Target, a HicB family protein from Lichenibacterium minor: MKPYIGIVHHDAGSAYGVTFPDASGCFSASDTIDDVFVTAEEALGLWLETAAAEMSAIPQPRDLSVLRCDAHWVESFADAAFVIAVPSPARAFHVAA

Starting binder, a nanobody (VHH), numbered sequentially along the chain rather than by an antibody scheme: QVQLQESGGGLVQAGGSLRLSCTASGRISSIIFMGWFRQAPGKEREFVATVLRSHPAADYADSVKGRFTISRDNAKNTVYLQMNSLKPEDTAVYYCAASDKSVAAHTVQWDYWGQGTQVTVSS

In silico complex, binder last:
């Protein structure tokens, strides 16, 4: 499974927050930049685990180039401190639409 | 420890708008995320919107993107859900939720919940 793109949000004095355009309802926060990826990975793992337990269709992760053109996310990318690619668990989960 | 009180629900015609409010009290300094969820009769509770308390970053369920806006007023410890272009499918009890965890996913890791406010959208 391709990695999910995470948009990292940070203003001075705030936590690092991560949103995932293709994993709606998945959020992470960390106090330091060093912890951003680990916390984002934990959140994504929990989000995928919850979706699999509910037998829900799991949205496919889109490439960054596609996401940058999505009108819903253009401002989030413009305001981002940086962008990360967060790997999914090794086992792919296939859910028929 | 944290109490959440929703308000602003009601009956509205399709295409109309409502604004929900949720005020947090108690040990609010530990709250990292606040959000809205909803539950229609006979369905599971579903994610609607989340906002980071310390940054205006927000996320939305696909079904409400472009129609709903979450916002916050940290001076009042309040989050709002502006719901526009309402559809009968939006009929549900809307719950405010808060988390003091560093991660949130769907309804998991949300420790604090309000009692809910009914939103009914007539056709």
């Amino acid at each position: 499974m391709k990695p999910y793109i995470g948009i990292v949000h940070h203003d001075a004095g705030s936590a690092y927050g991560v949103t995932f355009p293709d994993a709606s309802g998945c959020f992470s926060a960390s106090d330091t930049i060093d912890d951003v990826f680990v916390t984002a990975e934990e959140a994504l793992g929990l989000w995928l685990e919850t979706a699999a337990a509910e037998m829900s269709a799991i949205p496919q992760p889109r490439d960054l180039s596609v996401l940058r053109c999505d009108a819903h996310w253009v401002e989030s990318f413009a305001d981002a401190a940086f962008v990360i690619a967060v790997p999914s668990p090794a086992r792919a989960f296939h859910v028929a639409a | 420890q944290v109490q959440l009180q929703e308000s602003g629900g009601g009956l509205v015609q399709a295409g109309g708008s409502l604004r929900l409010s949720c005020t947090a009290s108690g040990r609010i300094s530990s709250i990292i995320f606040m959000g809205w969820f909803r539950q229609a009769p006979g369905k599971e509770r579903e994610f609607v919107a989340t906002v980071l308390r310390s940054h205006p970053a927000a996320d939305y369920a696909d079904s409400v993107k472009g129609r709903f806006t979450i916002s916050r007023d940290n001076a009042k410890n309040t989050v709002y859900l502006q719901m526009n272009s309402l559809k009968p499918e939006d009929t549900a009890v809307y719950y405010c939720a808060a988390s003091d965890k560093s991660v949130a996913a769907h309804t998991v890791q949300w420790d604090y919940w309000g009692q809910g406010t009914q939103v009914t959208v007539s056709s």

The site on the target comprised the strand from C26 to A29, a helical face running from T39 to E54, and neighbouring strands and loops, including the stretch from H9 to T19. At the start, the binder's CDR3 made backbone hydrogen bonds to target G25, F27 and A29 and lay against the helix. CDR1 met target F27 to A29, and CDR2 reached from target F27 across to H9. All structures and binding outcomes were computed, not measured in the lab.

Each mutant was built on, and compared with, the best design so far, called the reference.

## A to L at position 58

Grafting A to L at position 58, in CDR2, onto the starting design left its predicted grip on the target about the same. The alanine had only grazed target T19, F27 and W73, whereas the leucine rested against target H9. Elsewhere, binder H106 traded hydrogen bonds to target G25 and W47 for one to E54, and binder Y60 lost its bond to target S24. The change was not kept.

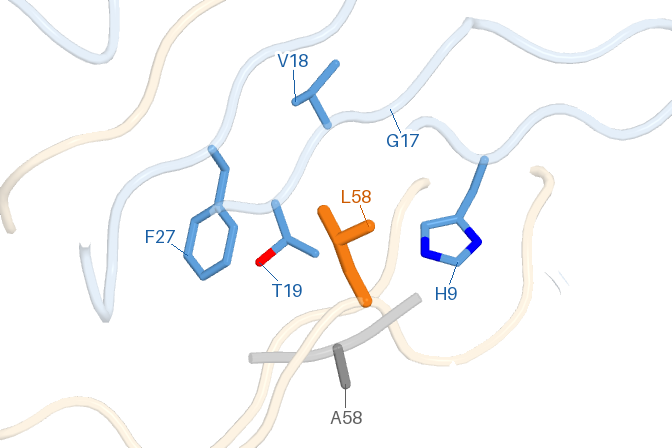
A to L at position 58, with the old side chain in gray, the new one in orange and target H9, T19 and F27 in blue. These views use one predicted model apiece and draw its polar contacts as dashes; the text follows the consensus of the predictions, so the two can differ.

## H to G at position 55

Carrying H to G at position 55, in CDR2, the binder was improved in predicted binding. The histidine had leaned on target H9, while the glycine merely brushed target S14 and A15. Its neighbour, binder P56, now settled against target H9, H10 and D11, although binder H106 lost contacts with target G25 and W47. Removing the side chain probably gave the loop the room or flexibility to seat the proline. This mutant became the reference.

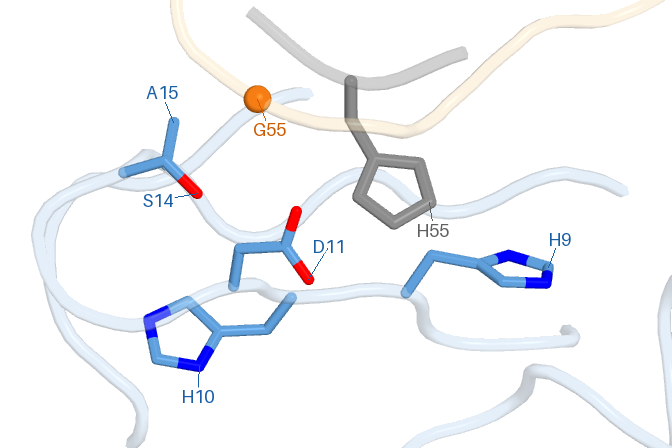
H to G at position 55, beside target H9, H10, D11, S14 and A15.

## G to R at position 55

G to R at position 55, when placed in the reference, shifted predicted binding very unfavorably. The mutant could not be placed reliably on the target, so no contacts were available to explain the result. A long, charged side chain may have been incompatible with the loop arrangement that glycine allowed.

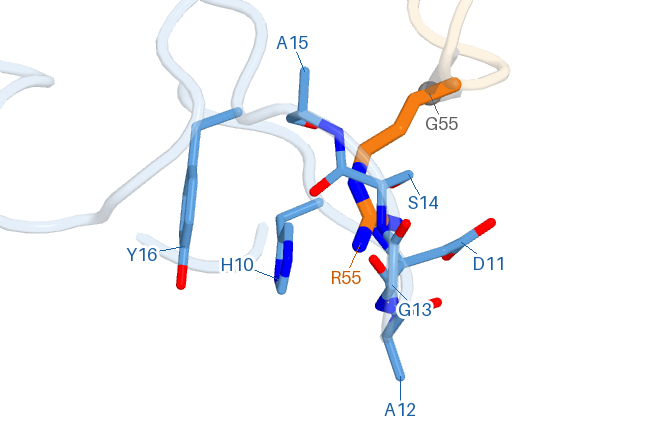
G to R at position 55, laid onto the earlier design's pose near target H10 to Y16.

## A to M at position 104

The mutant with A to M at position 104, in CDR3, was predicted to be a worse binder than the reference. Methionine kept the alanine's backbone hydrogen bond to target F27 and added side-chain contact with that residue. The contacts alone did not explain the loss, though a long, flexible side chain may have fitted awkwardly beside the paired backbones.

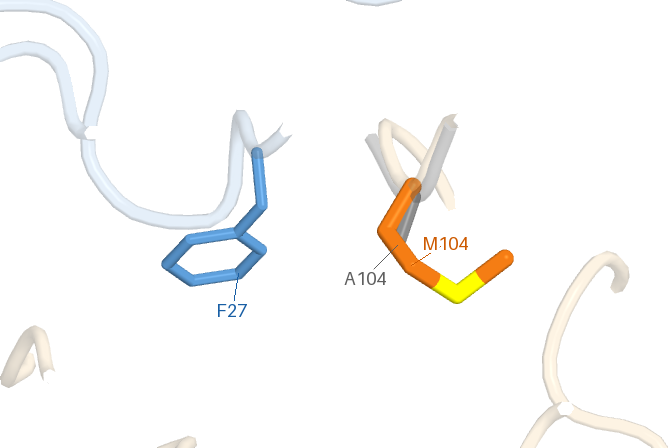
A to M at position 104, next to target F27.

## S to H at position 102

The computed outcome for S to H at position 102, in CDR3, was a wash. Histidine preserved the backbone hydrogen bond to target A29 and also lay against it. Binder V103 gained contact with target T39, and binder H106 regained its backbone bond to target G25 while losing a bond to E54. These shifts brought no net benefit, and serine stayed.

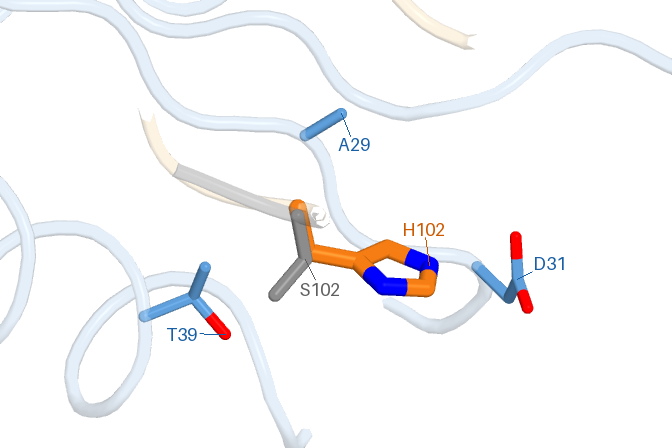
S to H at position 102, with target A29, D31 and T39.

## G to L at position 55

Grafting G to L at position 55 onto the reference loosened its modelled grip. Leucine reached target H9, H10 and D11, which glycine had not, but binder P56 came away from target H9 and H10, and binder F33 from target A29. The leucine appeared to compete with the proline for the same patch.

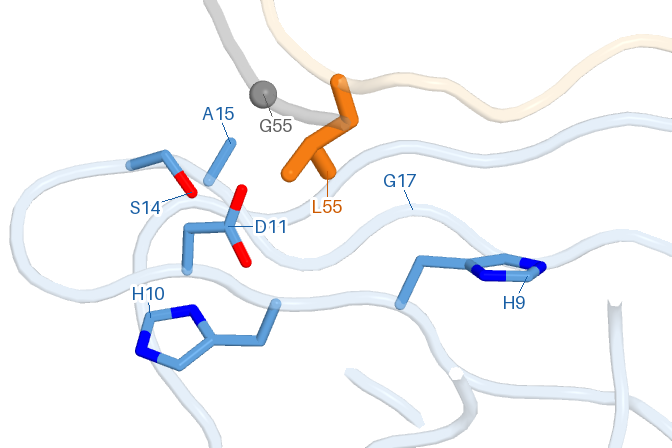
G to L at position 55, near target H9, H10 and D11.

## A to V at position 104

Carrying A to V at position 104, the binder was greatly improved in predicted binding. Valine retained the backbone hydrogen bond to target F27 and added side-chain packing there, while binder V103 picked up target T39. Methionine had also touched F27, so shape was the likelier cause: valine is compact, and its beta-branching favors the extended backbone used in strand pairing. This mutant, with G55 and V104, became the reference.

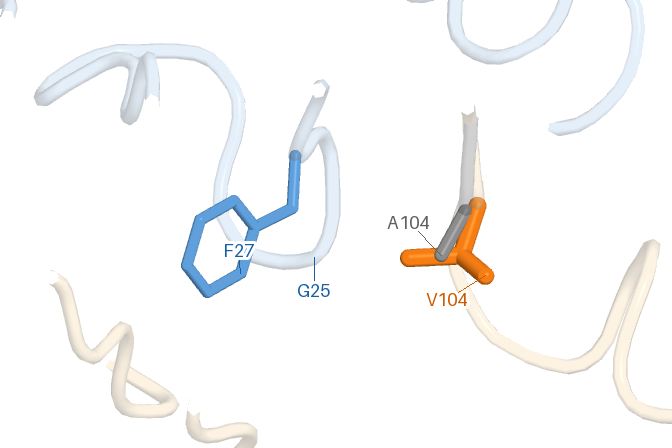
A to V at position 104, with target G25 and F27.

## S to K at position 102

S to K at position 102, when placed in the new reference, left predicted binding about where it was. Like serine, lysine made just the backbone hydrogen bond to target A29. Together with the histidine result, this suggested that the position worked through its main chain. The change was not carried forward.

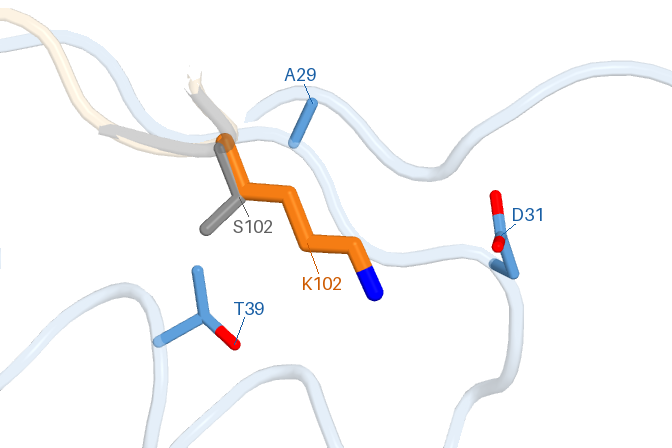
S to K at position 102, beside target A29, D31 and T39.

## P to Q at position 56

The mutant with P to Q at position 56, in CDR2, was modelled as about as good a binder as the reference. Proline's packing against target H9, H10 and D11 gave way to a backbone hydrogen bond to D11. Binder S54 lost its backbone bond to target A15, and binder A57 its contact with target G17. The new bond may have offset these losses, but proline was retained.

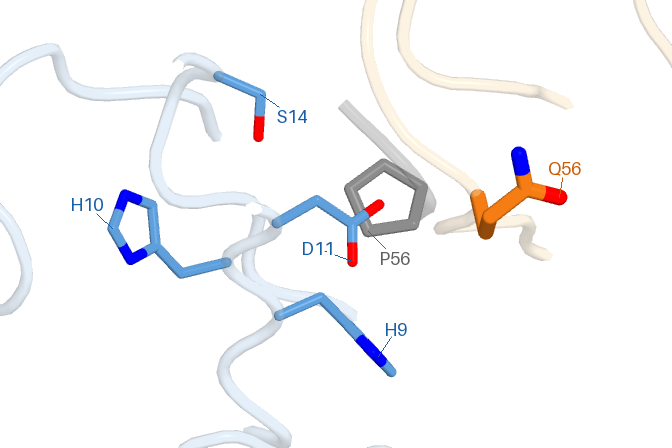
P to Q at position 56, with target H9, H10, D11 and S14.

## V to G at position 103

The predicted outcome for V to G at position 103, in CDR3, was a large loss. Valine had bridged the target's strand, at S28, and its helix, at T39, E42 and A43. Glycine only skimmed this surface, and the binder shifted, with its framework F47 leaving target S24 and G25. The valine side chain probably anchored the binder by filling the space between strand and helix.

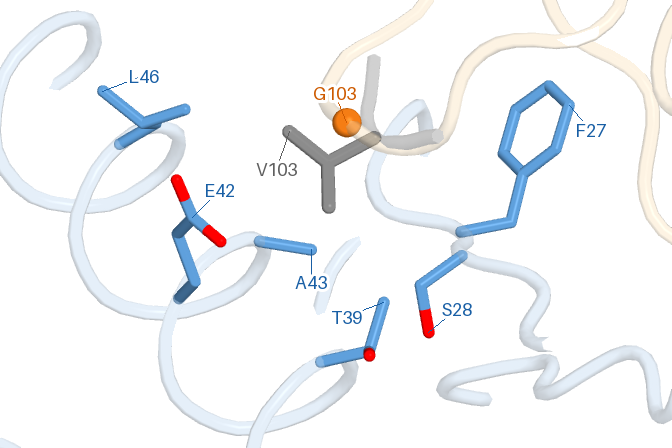
V to G at position 103, among target S28, T39, E42 and A43.

## G to F at position 55

Grafting G to F at position 55 onto the reference sharply loosened its predicted grip. Like leucine, phenylalanine covered target H9, H10 and D11. Binder P56 lost target H9, and both the packing of binder L52 and the backbone bond of binder S54 to target A15 disappeared. Bulk here again seemed to cost the surrounding loop more than it added.

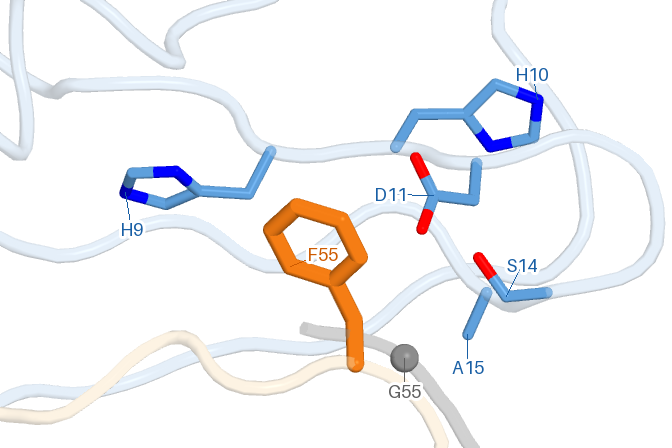
G to F at position 55, beside target H9, H10, D11 and A15.

## F to L at position 33

Carrying F to L at position 33, in CDR1, the binder was severely impaired in computed binding. The ring had spanned target F27, S28 and A29, whereas leucine reached only F27. Hydrophobic character alone was apparently not enough, as a broad, flat ring can cover more of a strand than a branched aliphatic group.

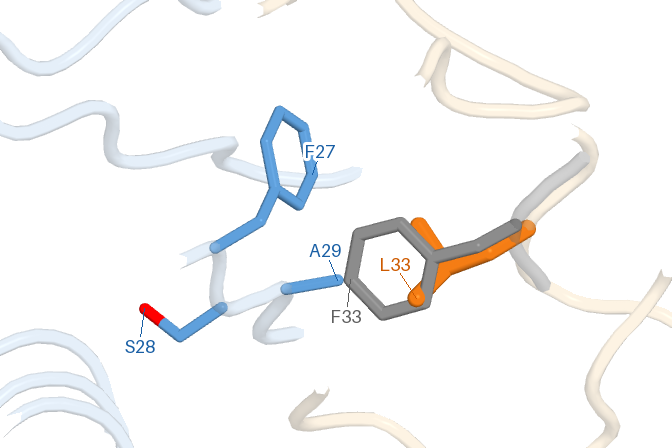
F to L at position 33, against target F27, S28 and A29.

## V to D at position 104

V to D at position 104, when placed in the reference, shifted predicted binding strongly for the worse. Aspartate kept both the backbone hydrogen bond and the packing with target F27, so the contacts looked much the same. The likely cost was chemical: a carboxylate beside an aromatic ring gives up water without gaining a partner for its charge.

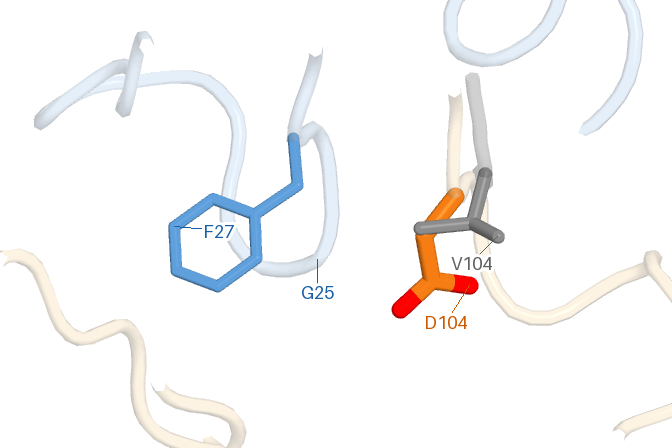
V to D at position 104, near target G25 and F27.

## F to V at position 33

The mutant with F to V at position 33 was predicted to be a far worse binder than the reference. No dependable bound arrangement emerged, so its contacts could not be read. As with leucine, the result was consistent with a need for the ring's coverage of target F27 to A29.

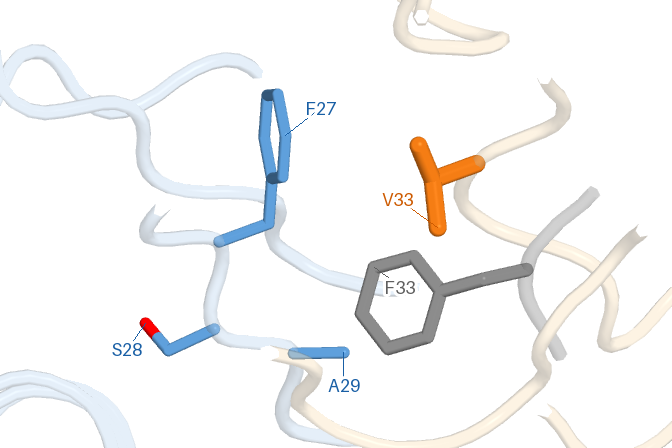
F to V at position 33, with target F27, S28 and A29.

## L to V at position 52

The modelled outcome for L to V at position 52, in CDR2, was a loss. Leucine had rested on target A15, while the shorter valine made only glancing contact with target A15, F27 and A29. Binder H106 gained a hydrogen bond and packing with target W47, which apparently did not make up for the reduced reach.

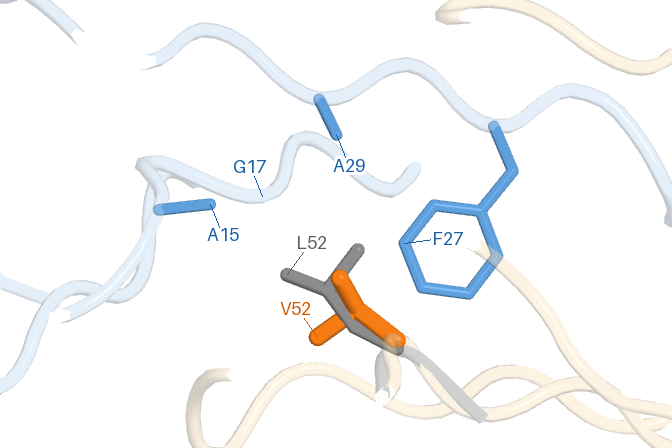
L to V at position 52, near target A15, G17, F27 and A29.

## A to F at position 57

Grafting A to F at position 57, in CDR2, onto the reference weakened its predicted grip. The ring kept alanine's contacts with target G17 and F27 and added V18 and T19. However, hydrogen bonds from binder S54 to target A15 and from binder D59 to target G25 were lost, with D59 bonding to target T19 instead. The larger side chain may have pushed CDR2 out of its preferred fit.

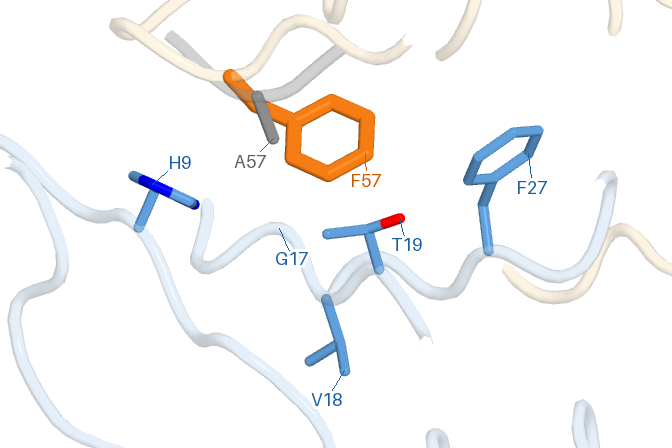
A to F at position 57, with target G17, V18, T19 and F27.

## D to R at position 100

Carrying D to R at position 100, in CDR3, the binder was impaired in predicted binding. Neither residue touched the target consistently, so direct contacts did not explain the result. The charge reversal may have altered the shape of CDR3 or its longer-range electrostatics. Aspartate stayed.

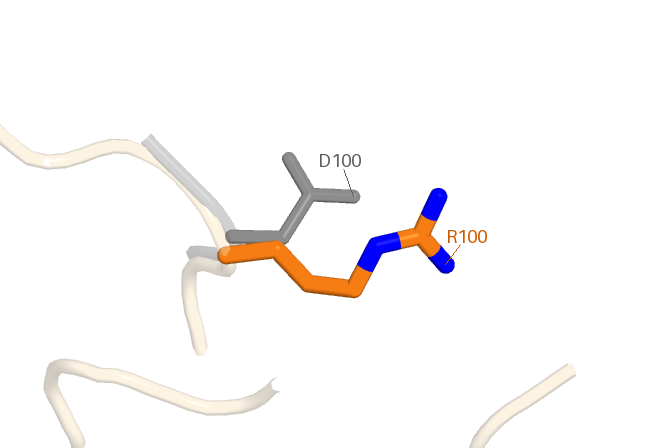
D to R at position 100, with no target residue close enough to be drawn.

## The resulting design and what the predictions favored

The best design overall combined H to G at position 55 with A to V at position 104. It had a confidently modelled interface and was predicted to bind far better than the starting nanobody.

Final sequence: QVQLQESGGGLVQAGGSLRLSCTASGRISSIIFMGWFRQAPGKEREFVATVLRSGPAADYADSVKGRFTISRDNAKNTVYLQMNSLKPEDTAVYYCAASDKSVVAHTVQWDYWGQGTQVTVSS

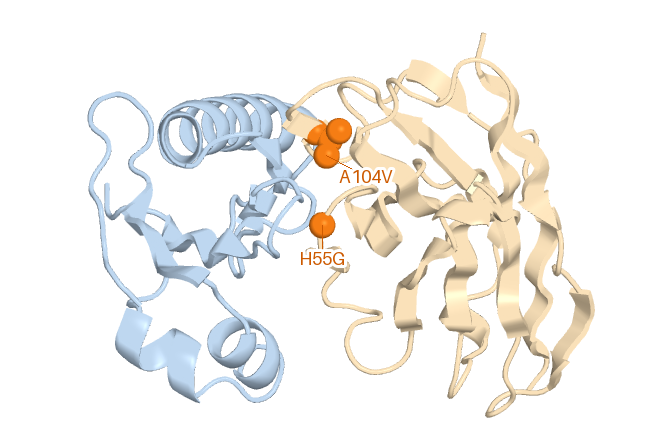
The whole final complex, with the target in pale blue, the binder in pale orange and the changed positions, 55 and 104, as orange spheres.

The predictions favored a CDR3 whose backbone paired with target A29, F27 and G25 through binder positions 102, 104 and 106. Position 102 accepted serine, histidine or lysine. Position 103 benefited from a hydrophobic side chain between the target's strand and helix, and position 104 did best with compact, branched valine beside target F27. In CDR1, the aromatic ring of F33 was strongly preferred over smaller aliphatic groups.

In CDR2, the predictions favored leucine's reach at 52, glycine at 55 and a small residue at 57, while glutamine at 56 and leucine at 58 were tolerated. They argued against bulk at 55 or 57, a long or acidic side chain at 104, trimming 33, 52 or 103, and reversing the charge at 100. Extra contacts alone were a poor guide: the changes with better predicted binding were small residues that also let a neighbour settle onto the target.